# Shaping a nanobody against an XRE family regulator

The target is an XRE family transcriptional regulator from Paenibacillaceae, possibly just one domain of it.

Target sequence: MNRFAEGEIIINEEEFYIWLGQYLKGLRMSKKWTQSQLCSRYHLSRSSLSNIELGRHHLSAFALYKLLRILDEPFVLTLKTMTSTE

Starting nanobody, numbered sequentially along the chain: QVQLQESGGGLVQAGGSLRLSCAASGTISGANFMGWYRQAPGKEREFVATILGPTVTFYADSVKGRFTISRDNAKNTVYLQMNSLKPEDTAVYYCAVEEIIRGGGYTPEDYWGQGTQVTVSS

Modelled complex:
């Protein structure tokens, strides 16, 4: 089960990128775009996009921002205040 | 090893509502989408809606605001509430599950139901 989808913080890097890849795939599916159609809008090979969507490739923050803009999804950072760390 | 059973299709007048259900039997491991596609006569199968985990939803533009997808993880069942139905929503609706198998380098596995007919009369 994907803990990020339940509002919990994902602390495993591989689970995070699997979730992120699936999230990006969902955005593409909403537009009914093929991988090739997304790649034509963002300088990527189709094989690279496939690896991103499967969580095999770990995106930089800037690459993620650009992909979200192409997919018409706002890039919004929300910082949570830690309640205790003593 | 995942088997999918759809229910809830039928005939309804335009403006009406239907609720589709899809129960998954077997074990789903890893990250997954559970969702719906549809295919009208003479057309290619198209994406309708899917849910990633219990709360993250995605919709085709043509159904946004009219359809709501939800998931009952305890029953391993996904639902599609279809409101304000239009004749162009007429299609066979297929439940689909996609999961990523982590062994062997993160490979996708897709499972499909047999489909359920939805007919919207004007």
């Amino acid at each position: 089960m994907n803990r990020f989808a339940e509002g919990e913080i994902i602390i495993n890097e591989e689970e995070f990128y699997i979730w992120l890849g699936q999230y990006l795939k969902g955005l593409r599916m909403s537009k009914k775009w093929t991988q090739s159609q997304l790649c034509s809008r963002y300088h990527l090979s189709r094989s690279s996009l496939s690896n991103i969507e499967l969580g095999r490739h770990h995106l930089s923050a800037f690459a993620l921002y650009k992909l979200l803009r192409i997919l018409d999804e706002p890039f919004v950072l929300t910082l949570k205040t830690m309640t205790s760390t003593e | 090893q995942v088997q999918l059973q759809e229910s809830g299709g039928g005939l309804v007048q335009a403006g009406g509502s239907l609720r589709l259900s899809c129960a998954a039997s077997g074990t789903i491991s890893g990250a997954n989408f559970m969702g719906w596609y549809r295919q009208a006569p003479g057309k290619e199968r198209e994406f309708v809606a899917t849910i990633l985990g219990p709360t993250v939803t995605f919709y085709a533009d043509s159904v946004k605001g009219r359809f709501t997808i939800s998931r009952d993880n305890a029953k391993n069942t996904v639902y599609l509430q279809m409101n304000s139905l239009k004749p162009e929503d007429t299609a066979v609706y297929y439940c689909a599950v996609e999961e990523i198998i982590r062994g062997g380098g993160y490979t996708p596995e897709d499972y499909w139901g047999q489909g359920t007919q939805v007919t919207v009369s004007s």

Every structure and binding change here is a computational prediction, not an experimental observation.

## CDR1 and its neighbors

Problem: The binder's Ala31 grazes target Ile18, Phe33 rests on target Gln22, Lys25 and Gly26, and Glu98 forms a salt bridge with target Lys25. What happens with isoleucine in place of Ala31, leucine in place of Phe33 and histidine in place of Glu98?

Solution: The predicted loss is large, and the starting design stays. The variant has no reliable placement on the target, so its contacts cannot explain why.

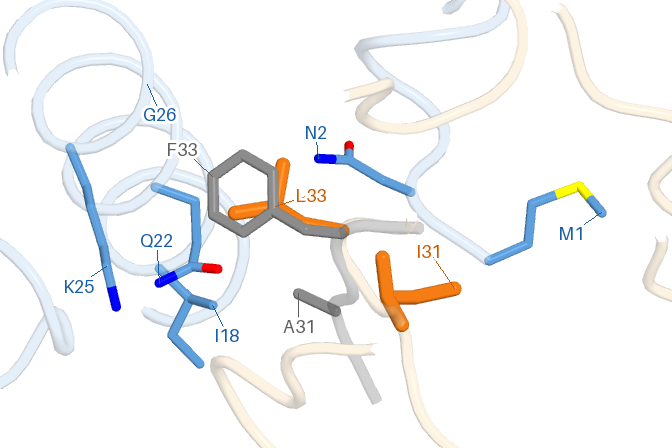
Leu33 and Ile31 overlaid on the earlier pose near target Ile18, Gln22 and Lys25, with old side chains gray, new ones orange and target residues blue. These views use one predicted model apiece and draw its polar contacts as dashes; the description keeps to bonds found in a majority of the models.

Problem: Binder Gly30 and Thr55 make no lasting contact, and Ala31 only brushes target Ile18. How does a variant fare with arginine in place of Gly30, isoleucine in place of Ala31 and valine in place of Thr55?

Solution: It is predicted to bind more tightly and becomes the best design so far. Arg30 meets target Asn2 and pairs with Glu15, Ile31 lies against target Glu15, Ile18 and Trp19, and Val55 touches target Glu6. Binder Arg102 also gains a salt bridge to target Glu14. Complementary charge and fuller hydrophobic packing probably help, though no substitution can be credited alone.

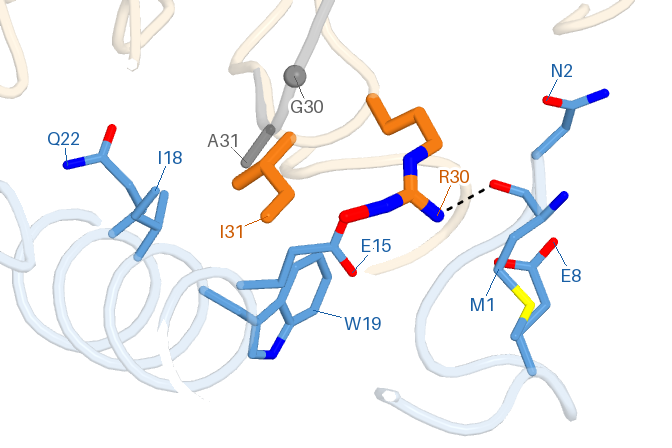
Arg30 and Ile31 near target Glu15, Ile18 and Trp19, with the old binder overlaid on the new pose.

Problem: Binder Phe33 covers target Gln22, Lys25 and Gly26, Val56 contacts target Trp19 and Tyr23, and Val100's position is still held by an isoleucine touching target Ile18, Gln22 and Leu54. What follows from leucine in place of Phe33, asparagine in place of Val56 and valine in place of Ile100?

Solution: This is a predicted gain, and all three carry forward. Leu33 keeps target Gln22 and Lys25, Asn56 keeps Tyr23, and Val100 keeps Ile18 and Leu54. Binder Glu98 gains a backbone hydrogen bond with target Gln22, while Arg102 loses its packing on target Glu14. Smaller side chains at 33 and 100 may let the binder settle closer.

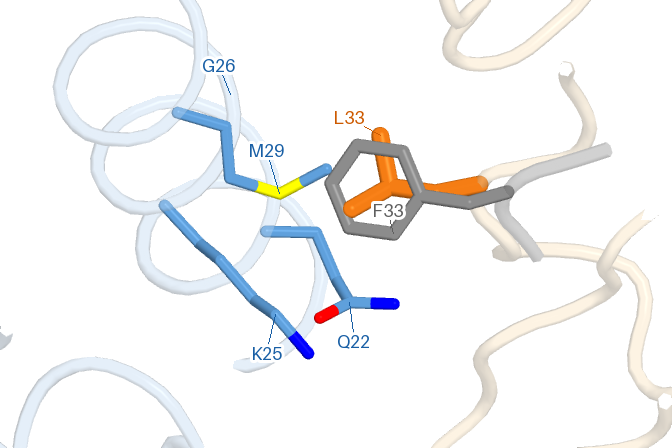
Leucine in place of Phe33, beside target Gln22, Lys25 and Gly26.

## CDR2 and the surface around target Tyr23

Problem: Binder Arg30 pairs with target Glu15, Phe58 lies across target Tyr23, Gly26 and Leu27, and Gly105 makes a backbone hydrogen bond with target Arg56. What about asparagine in place of Arg30, glutamate in place of Phe58 and asparagine in place of Gly105?

Solution: Predicted binding is much weaker, with no dependable pose, and the variant is dropped. Putting a charge on the largely nonpolar patch beneath Phe58 is one likely cost.

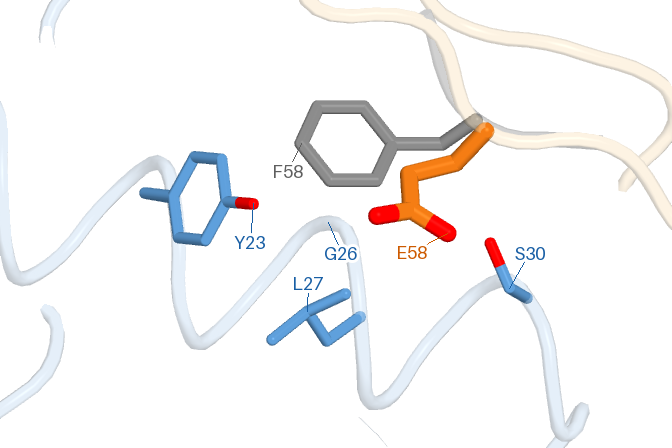
Glu58 overlaid on the earlier pose near target Tyr23, Gly26 and Leu27.

Problem: Binder Gly53 has no steady partner, Phe58 covers the target's Tyr23 patch, and Tyr106 nestles against target Glu14, Gly55 and Arg56, hydrogen bonding with Glu14 and Arg56. What comes of valine in place of Gly53, leucine in place of Phe58 and alanine in place of Tyr106?

Solution: The set is predicted to be very harmful and is discarded. No convincing complex emerges. Two aromatic rings disappear together, probably taking substantial contact surface with them.

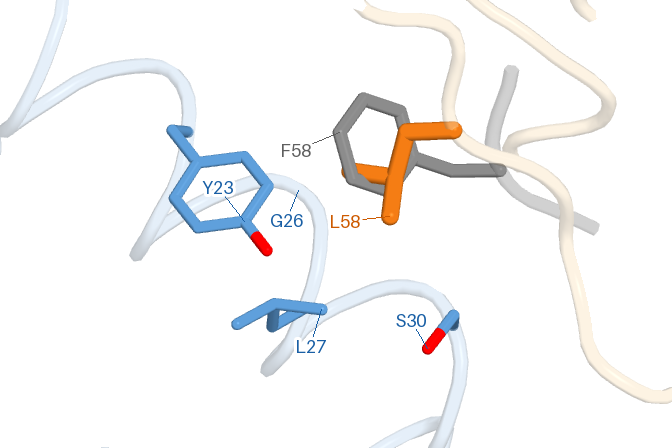
Leucine in place of Phe58, beside target Tyr23, Gly26 and Leu27.

Problem: Binder Arg30 bridges to target Glu15, Leu33 touches target Gln22 and Lys25, and Phe58 sits on target Tyr23, Gly26 and Leu27. How do leucine in place of Arg30, phenylalanine in place of Leu33 and isoleucine in place of Phe58 perform?

Solution: A large predicted loss leaves the best design so far unchanged, and the binding mode is uncertain. Hydrophobicity alone may not suffice at 58: a flat ring can lie over a helix glycine as a branched chain cannot. The other substitutions could also contribute.

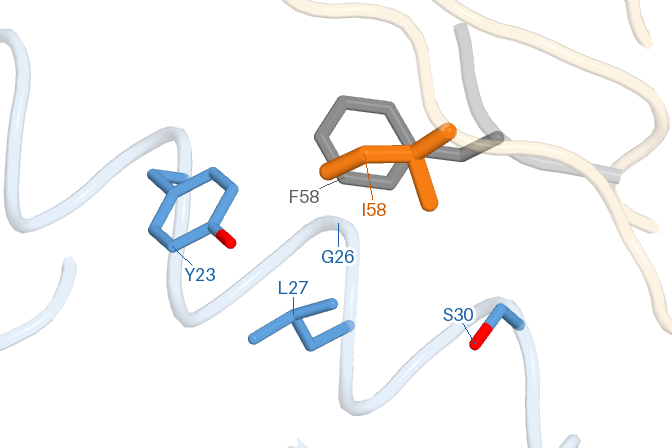
Isoleucine in place of Phe58, beside target Tyr23, Gly26 and Leu27.

Problem: Binder Ile31 contacts target Glu15, Ile18 and Trp19, Leu52 contacts target Trp19, Gln22 and Tyr23, and Phe58 covers the adjoining patch. What is the effect of methionine in place of Ile31, glutamate in place of Leu52 and aspartate in place of Phe58?

Solution: The variant is predicted to bind far more weakly, finds no clear pose and is set aside. Burying two carboxylates against the target's aromatic face would likely cost hydration with little in return.

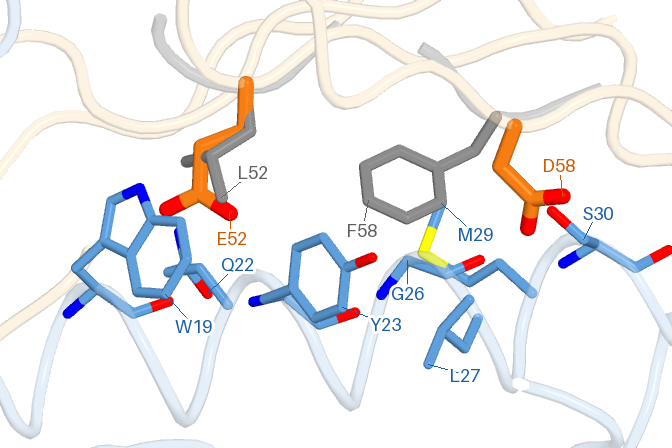
Glu52 and Asp58 overlaid on the earlier pose near target Trp19, Tyr23 and Leu27.

## The edges of the interface

Problem: Binder Arg30 pairs with target Glu15, Pro54 has no steady contact, and Val55 now touches target Ala5. What happens with proline in place of Arg30, glutamate in place of Pro54 and isoleucine in place of Val55?

Solution: The combination is predicted to be neutral and is not adopted. Pro30 has no lasting partner, while Glu54 and Ile55 only skim target Glu8 and Glu6, respectively. Positions 54 and 55 look peripheral, and the Arg30 salt bridge seems dispensable in this setting.

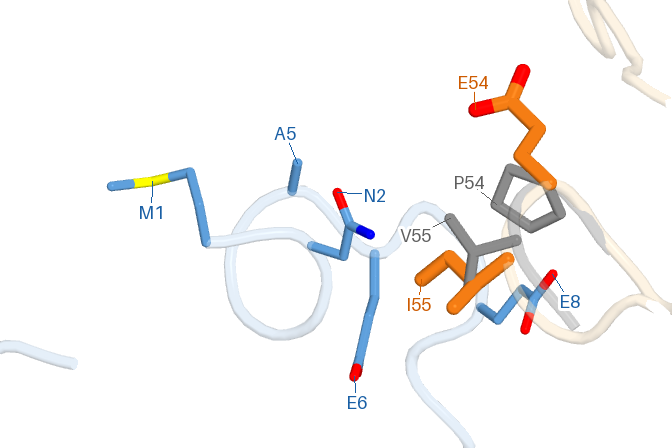
Ile55 and Glu54 near target Ala5, Glu6 and Glu8.

Problem: In CDR3, Pro108 leans on target Leu54. What does glutamate in place of Pro108 do?

Solution: It is predicted to be harmless but no improvement, so proline stays. Glu108 forms a salt bridge with target Lys25, and binder Tyr106 picks up target Ile18. These additions may simply offset the lost Leu54 contact.

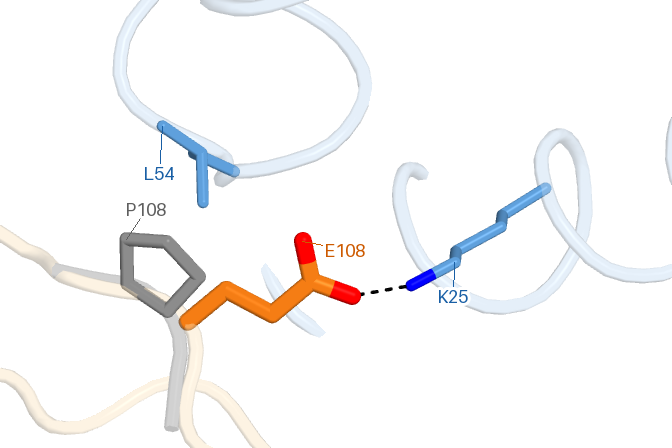
Glutamate in place of Pro108, beside target Lys25 and Leu54.

## The helix bearing target Gln22 and Lys25

Problem: Binder Leu33 meets target Gln22 and Lys25, Leu52 meets target Trp19, Gln22 and Tyr23, and Gly105 bonds through the backbone to target Arg56. How do valine in place of Leu33, phenylalanine in place of Leu52 and proline in place of Gly105 fare?

Solution: They are predicted to be strongly deleterious and are not kept. The binder has no trustworthy position. A ring may crowd site 52, while proline restricts the backbone and lacks an amide hydrogen to donate.

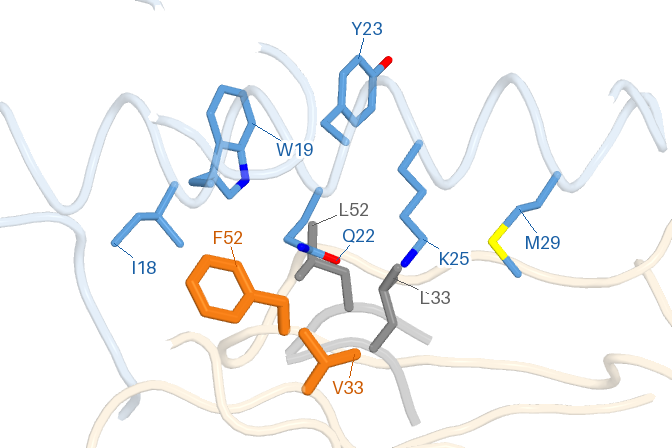
Phe52 and Val33 near target Trp19, Gln22, Tyr23 and Lys25.

Problem: Binder Glu98 has a salt bridge with target Lys25 and a backbone hydrogen bond with target Gln22. What results from histidine in place of Glu98, on its own?

Solution: Predicted binding is stronger, making this the best design so far. His98 keeps the Gln22 bond and lies against target Lys25 and Met29. Binder Thr50 also reaches target Met29, and Arg30 bonds to the backbone of target Ile9, although Tyr59 loses its bond with target Ser30. Packing around the methionine apparently outweighs the salt bridge. The opening variant contained His98, Ile31 and Leu33 too, so their value seems to depend on the surrounding residues.

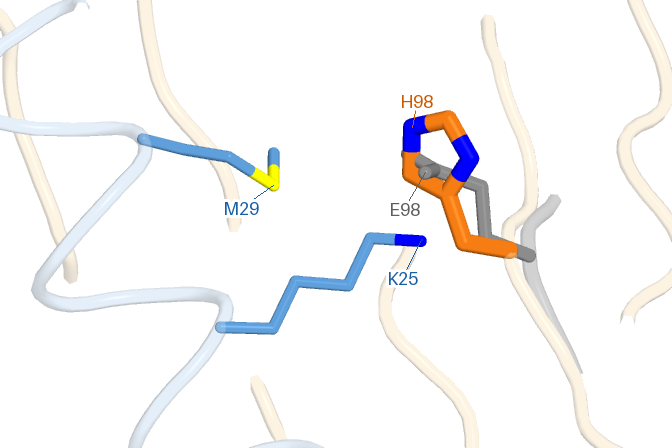
Histidine in place of Glu98, beside target Lys25 and Met29.

## The flanking contacts of CDR1 and CDR3

Problem: Binder Arg30 now engages both target Glu15 and the Ile9 backbone. What does glycine in place of Arg30 do?

Solution: The predicted loss is large, no reliable pose remains, and arginine is retained. Glycine removes both side-chain interactions and may loosen the loop. Rigid proline was tolerated in an earlier combination, before the Ile9 bond appeared, so charge alone is unlikely to be the explanation.

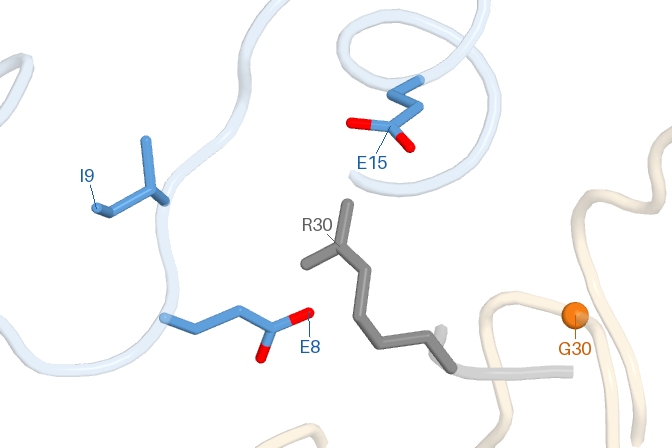
Gly30 overlaid on the earlier pose near target Glu8, Ile9 and Glu15.

Problem: Binder Pro54 grazes target Glu8, Tyr59 grazes target Ser30, and Val100 rests on target Leu54. What about glutamate in place of Pro54, tryptophan in place of Tyr59 and leucine in place of Val100?

Solution: This variant is predicted to bind much more weakly and is dropped. Glu54 brushes target Ala5, Trp59 makes a backbone bond with target Ser30, and Leu100 touches target Ile18 and Leu54. However, binder His98 loses target Met29, Arg102 loses target Ile18, and Gly105 loses its bond with target Arg56. The larger residue at 100 may displace CDR3, though it is not tested alone.

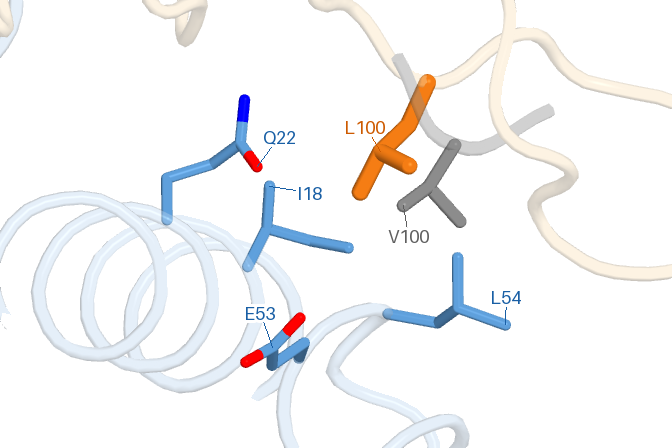
Leucine in place of Val100, near target Ile18, Gln22 and Leu54.

Problem: Binder Arg30 holds target Ile9 and Glu15, Leu52 sits against target Trp19, Gln22 and Tyr23, and Tyr106 engages target Glu14, Gly55 and Arg56. What follows from proline in place of Arg30, arginine in place of Leu52 and glutamate in place of Tyr106?

Solution: Predicted binding is far weaker, with no credible docking, so nothing carries forward. Arg52 would bring charge into a hydrophobic contact, and Glu106 might be repelled by target Glu14.

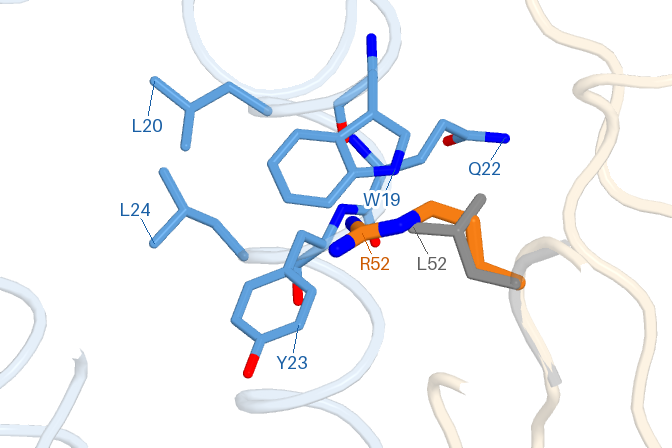
Arg52 overlaid on the earlier pose near target Trp19, Gln22 and Tyr23.

Problem: Binder Arg30 reaches target Ile9 and Glu15, Ile31 touches target Glu15, Ile18 and Trp19, and Leu52 touches target Trp19, Gln22 and Tyr23. How do lysine in place of Arg30, phenylalanine in place of Ile31 and threonine in place of Leu52 compare?

Solution: They are predicted to be very harmful and are discarded. With the pose unresolved, shape is only a suspected cause: lysine lacks arginine's forked tip, phenylalanine adds bulk, and threonine offers less nonpolar surface.

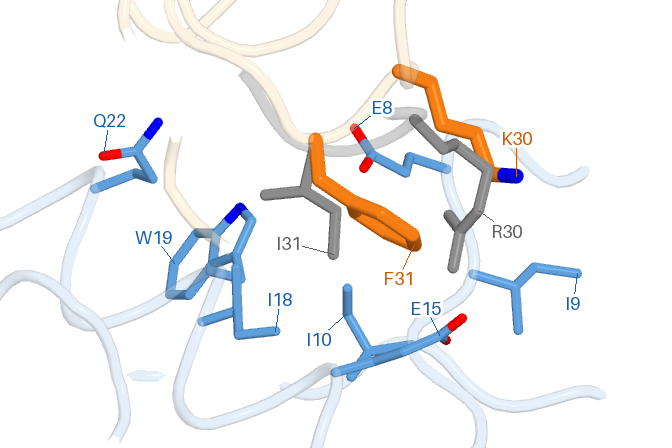
Phe31 and Lys30 overlaid on the earlier pose near target Ile9, Glu15, Ile18 and Trp19.

## Around target Met29 and Glu14

Problem: Binder Asn56 touches target Tyr23, His98 engages target Gln22, Lys25 and Met29, and Pro108 touches target Leu54. What happens with valine in place of Asn56, glutamate in place of His98 and glutamate in place of Pro108?

Solution: The result is a large predicted loss, and the variant is not kept. Val56 still meets target Tyr23, and both glutamates pair with target Lys25, but neither position 98 nor Thr50 now contacts target Met29. Salt bridges again seem a poor trade for that packing, although the contacts do not fully explain the size of the drop.

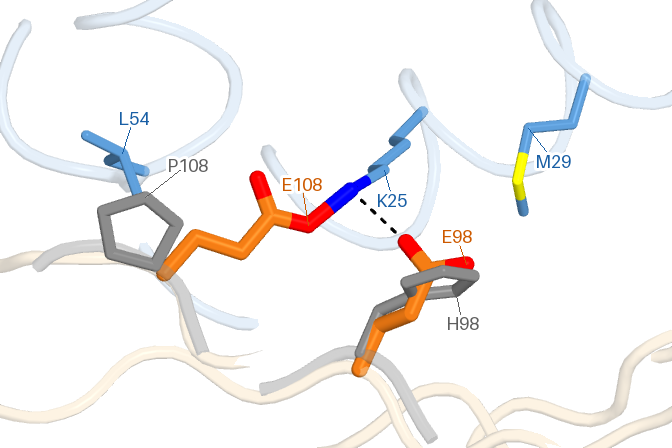
Glu98 and Glu108 near target Lys25, Met29 and Leu54.

Problem: Binder Thr50 contacts target Met29, Leu52 contacts target Trp19, Gln22 and Tyr23, and Tyr106 spans target Glu14, Gly55 and Arg56. What comes of aspartate in place of Thr50, valine in place of Leu52 and histidine in place of Tyr106?

Solution: The trio is predicted to be strongly deleterious, gives no dependable complex and is dropped. Aspartate likely suits a methionine neighbor poorly, and the shorter residues at 52 and 106 may not reach their partners.

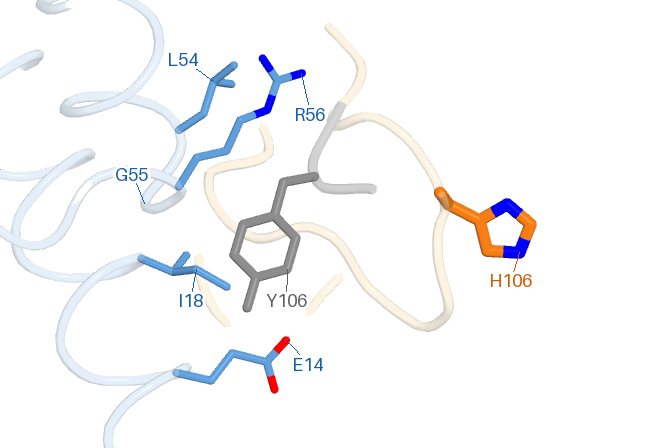
His106 overlaid on the earlier pose near target Glu14, Gly55 and Arg56.

Problem: Binder His98 engages target Gln22, Lys25 and Met29, Glu99 skims target Gln22, and Arg102 pairs with target Glu14 while touching Ile18. What is the effect of tyrosine in place of each of His98, Glu99 and Arg102?

Solution: The variant is predicted to bind far more weakly and is set aside, its placement uncertain. Three bulky rings may overcrowd CDR3, and Tyr102 cannot form the salt bridge.

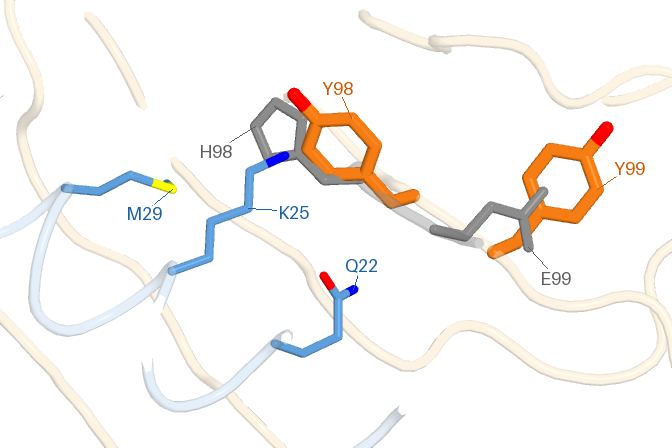
Tyr98 and Tyr99 overlaid on the earlier pose near target Gln22, Lys25 and Met29.

Problem: Binder Asn56 rests on target Tyr23, His98 on target Lys25 and Met29, and Arg102 on target Glu14 and Ile18. How do methionine in place of Asn56, lysine in place of His98 and asparagine in place of Arg102 fare?

Solution: Predicted binding is much weaker, without a clear pose, and the best design so far stands. Lys98 could repel target Lys25, while Asn102 lacks the charge and reach to pair with target Glu14.

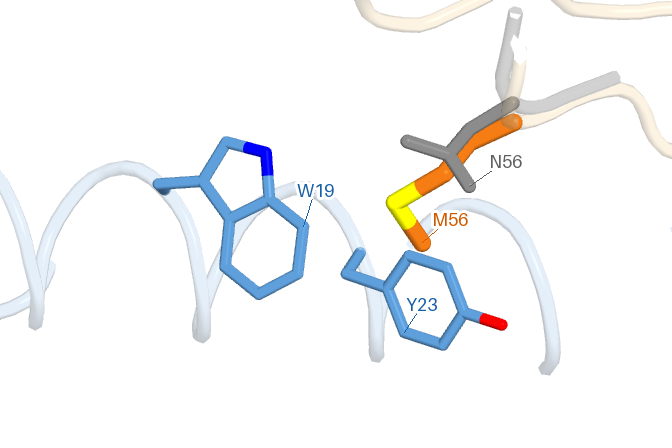
Met56 overlaid on the earlier pose near target Trp19 and Tyr23.

## What the target asks of a binder

The best design overall differs from the start by Arg30, Ile31, Leu33, Val55, Asn56, His98 and Val100. It is predicted to bind much more tightly, with moderate confidence in the modelled interface.

Final sequence: QVQLQESGGGLVQAGGSLRLSCAASGTISRINLMGWYRQAPGKEREFVATILGPVNTFYADSVKGRFTISRDNAKNTVYLQMNSLKPEDTAVYYCAVHEVIRGGGYTPEDYWGQGTQVTVSS

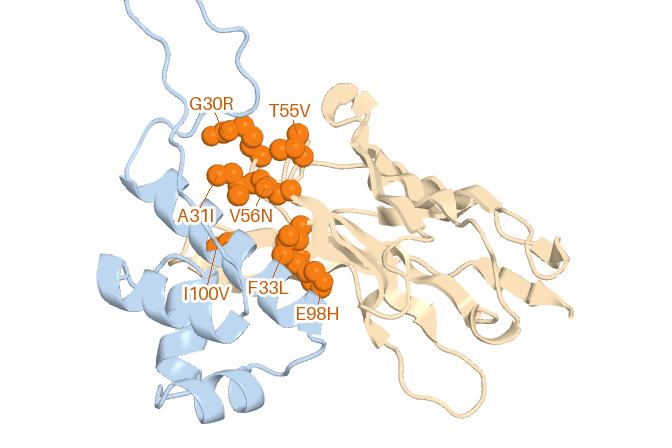
The final complex, with the target pale blue, the binder pale orange and side chains that differ from the start as orange spheres.

The predictions favor close-fitting packing along the target helix from Ile18 to Ser30. On the binder, that means aliphatic Ile31, Leu33 and Leu52, a flat ring at 58, and His98, Thr50 and framework Phe47 around target Met29. Compact Val100 and Pro108 meet target Leu54.

At the flanks, they favor arginines at binder positions 30 and 102 facing target Glu15 and Glu14, with Gly105 and Tyr106 against the target's Gly55 and Arg56 loop. Framework Glu46 pairs with target Lys32 throughout the retained designs.

They disfavor charges at 50, 52 and 58, glycine at 30, added bulk in CDR3, and giving up Met29 packing for salt bridges to target Lys25. Positions 54, 55 and 108 appear more forgiving. Most of these preferences come from combined substitutions, and only His98 is predicted to be beneficial in isolation.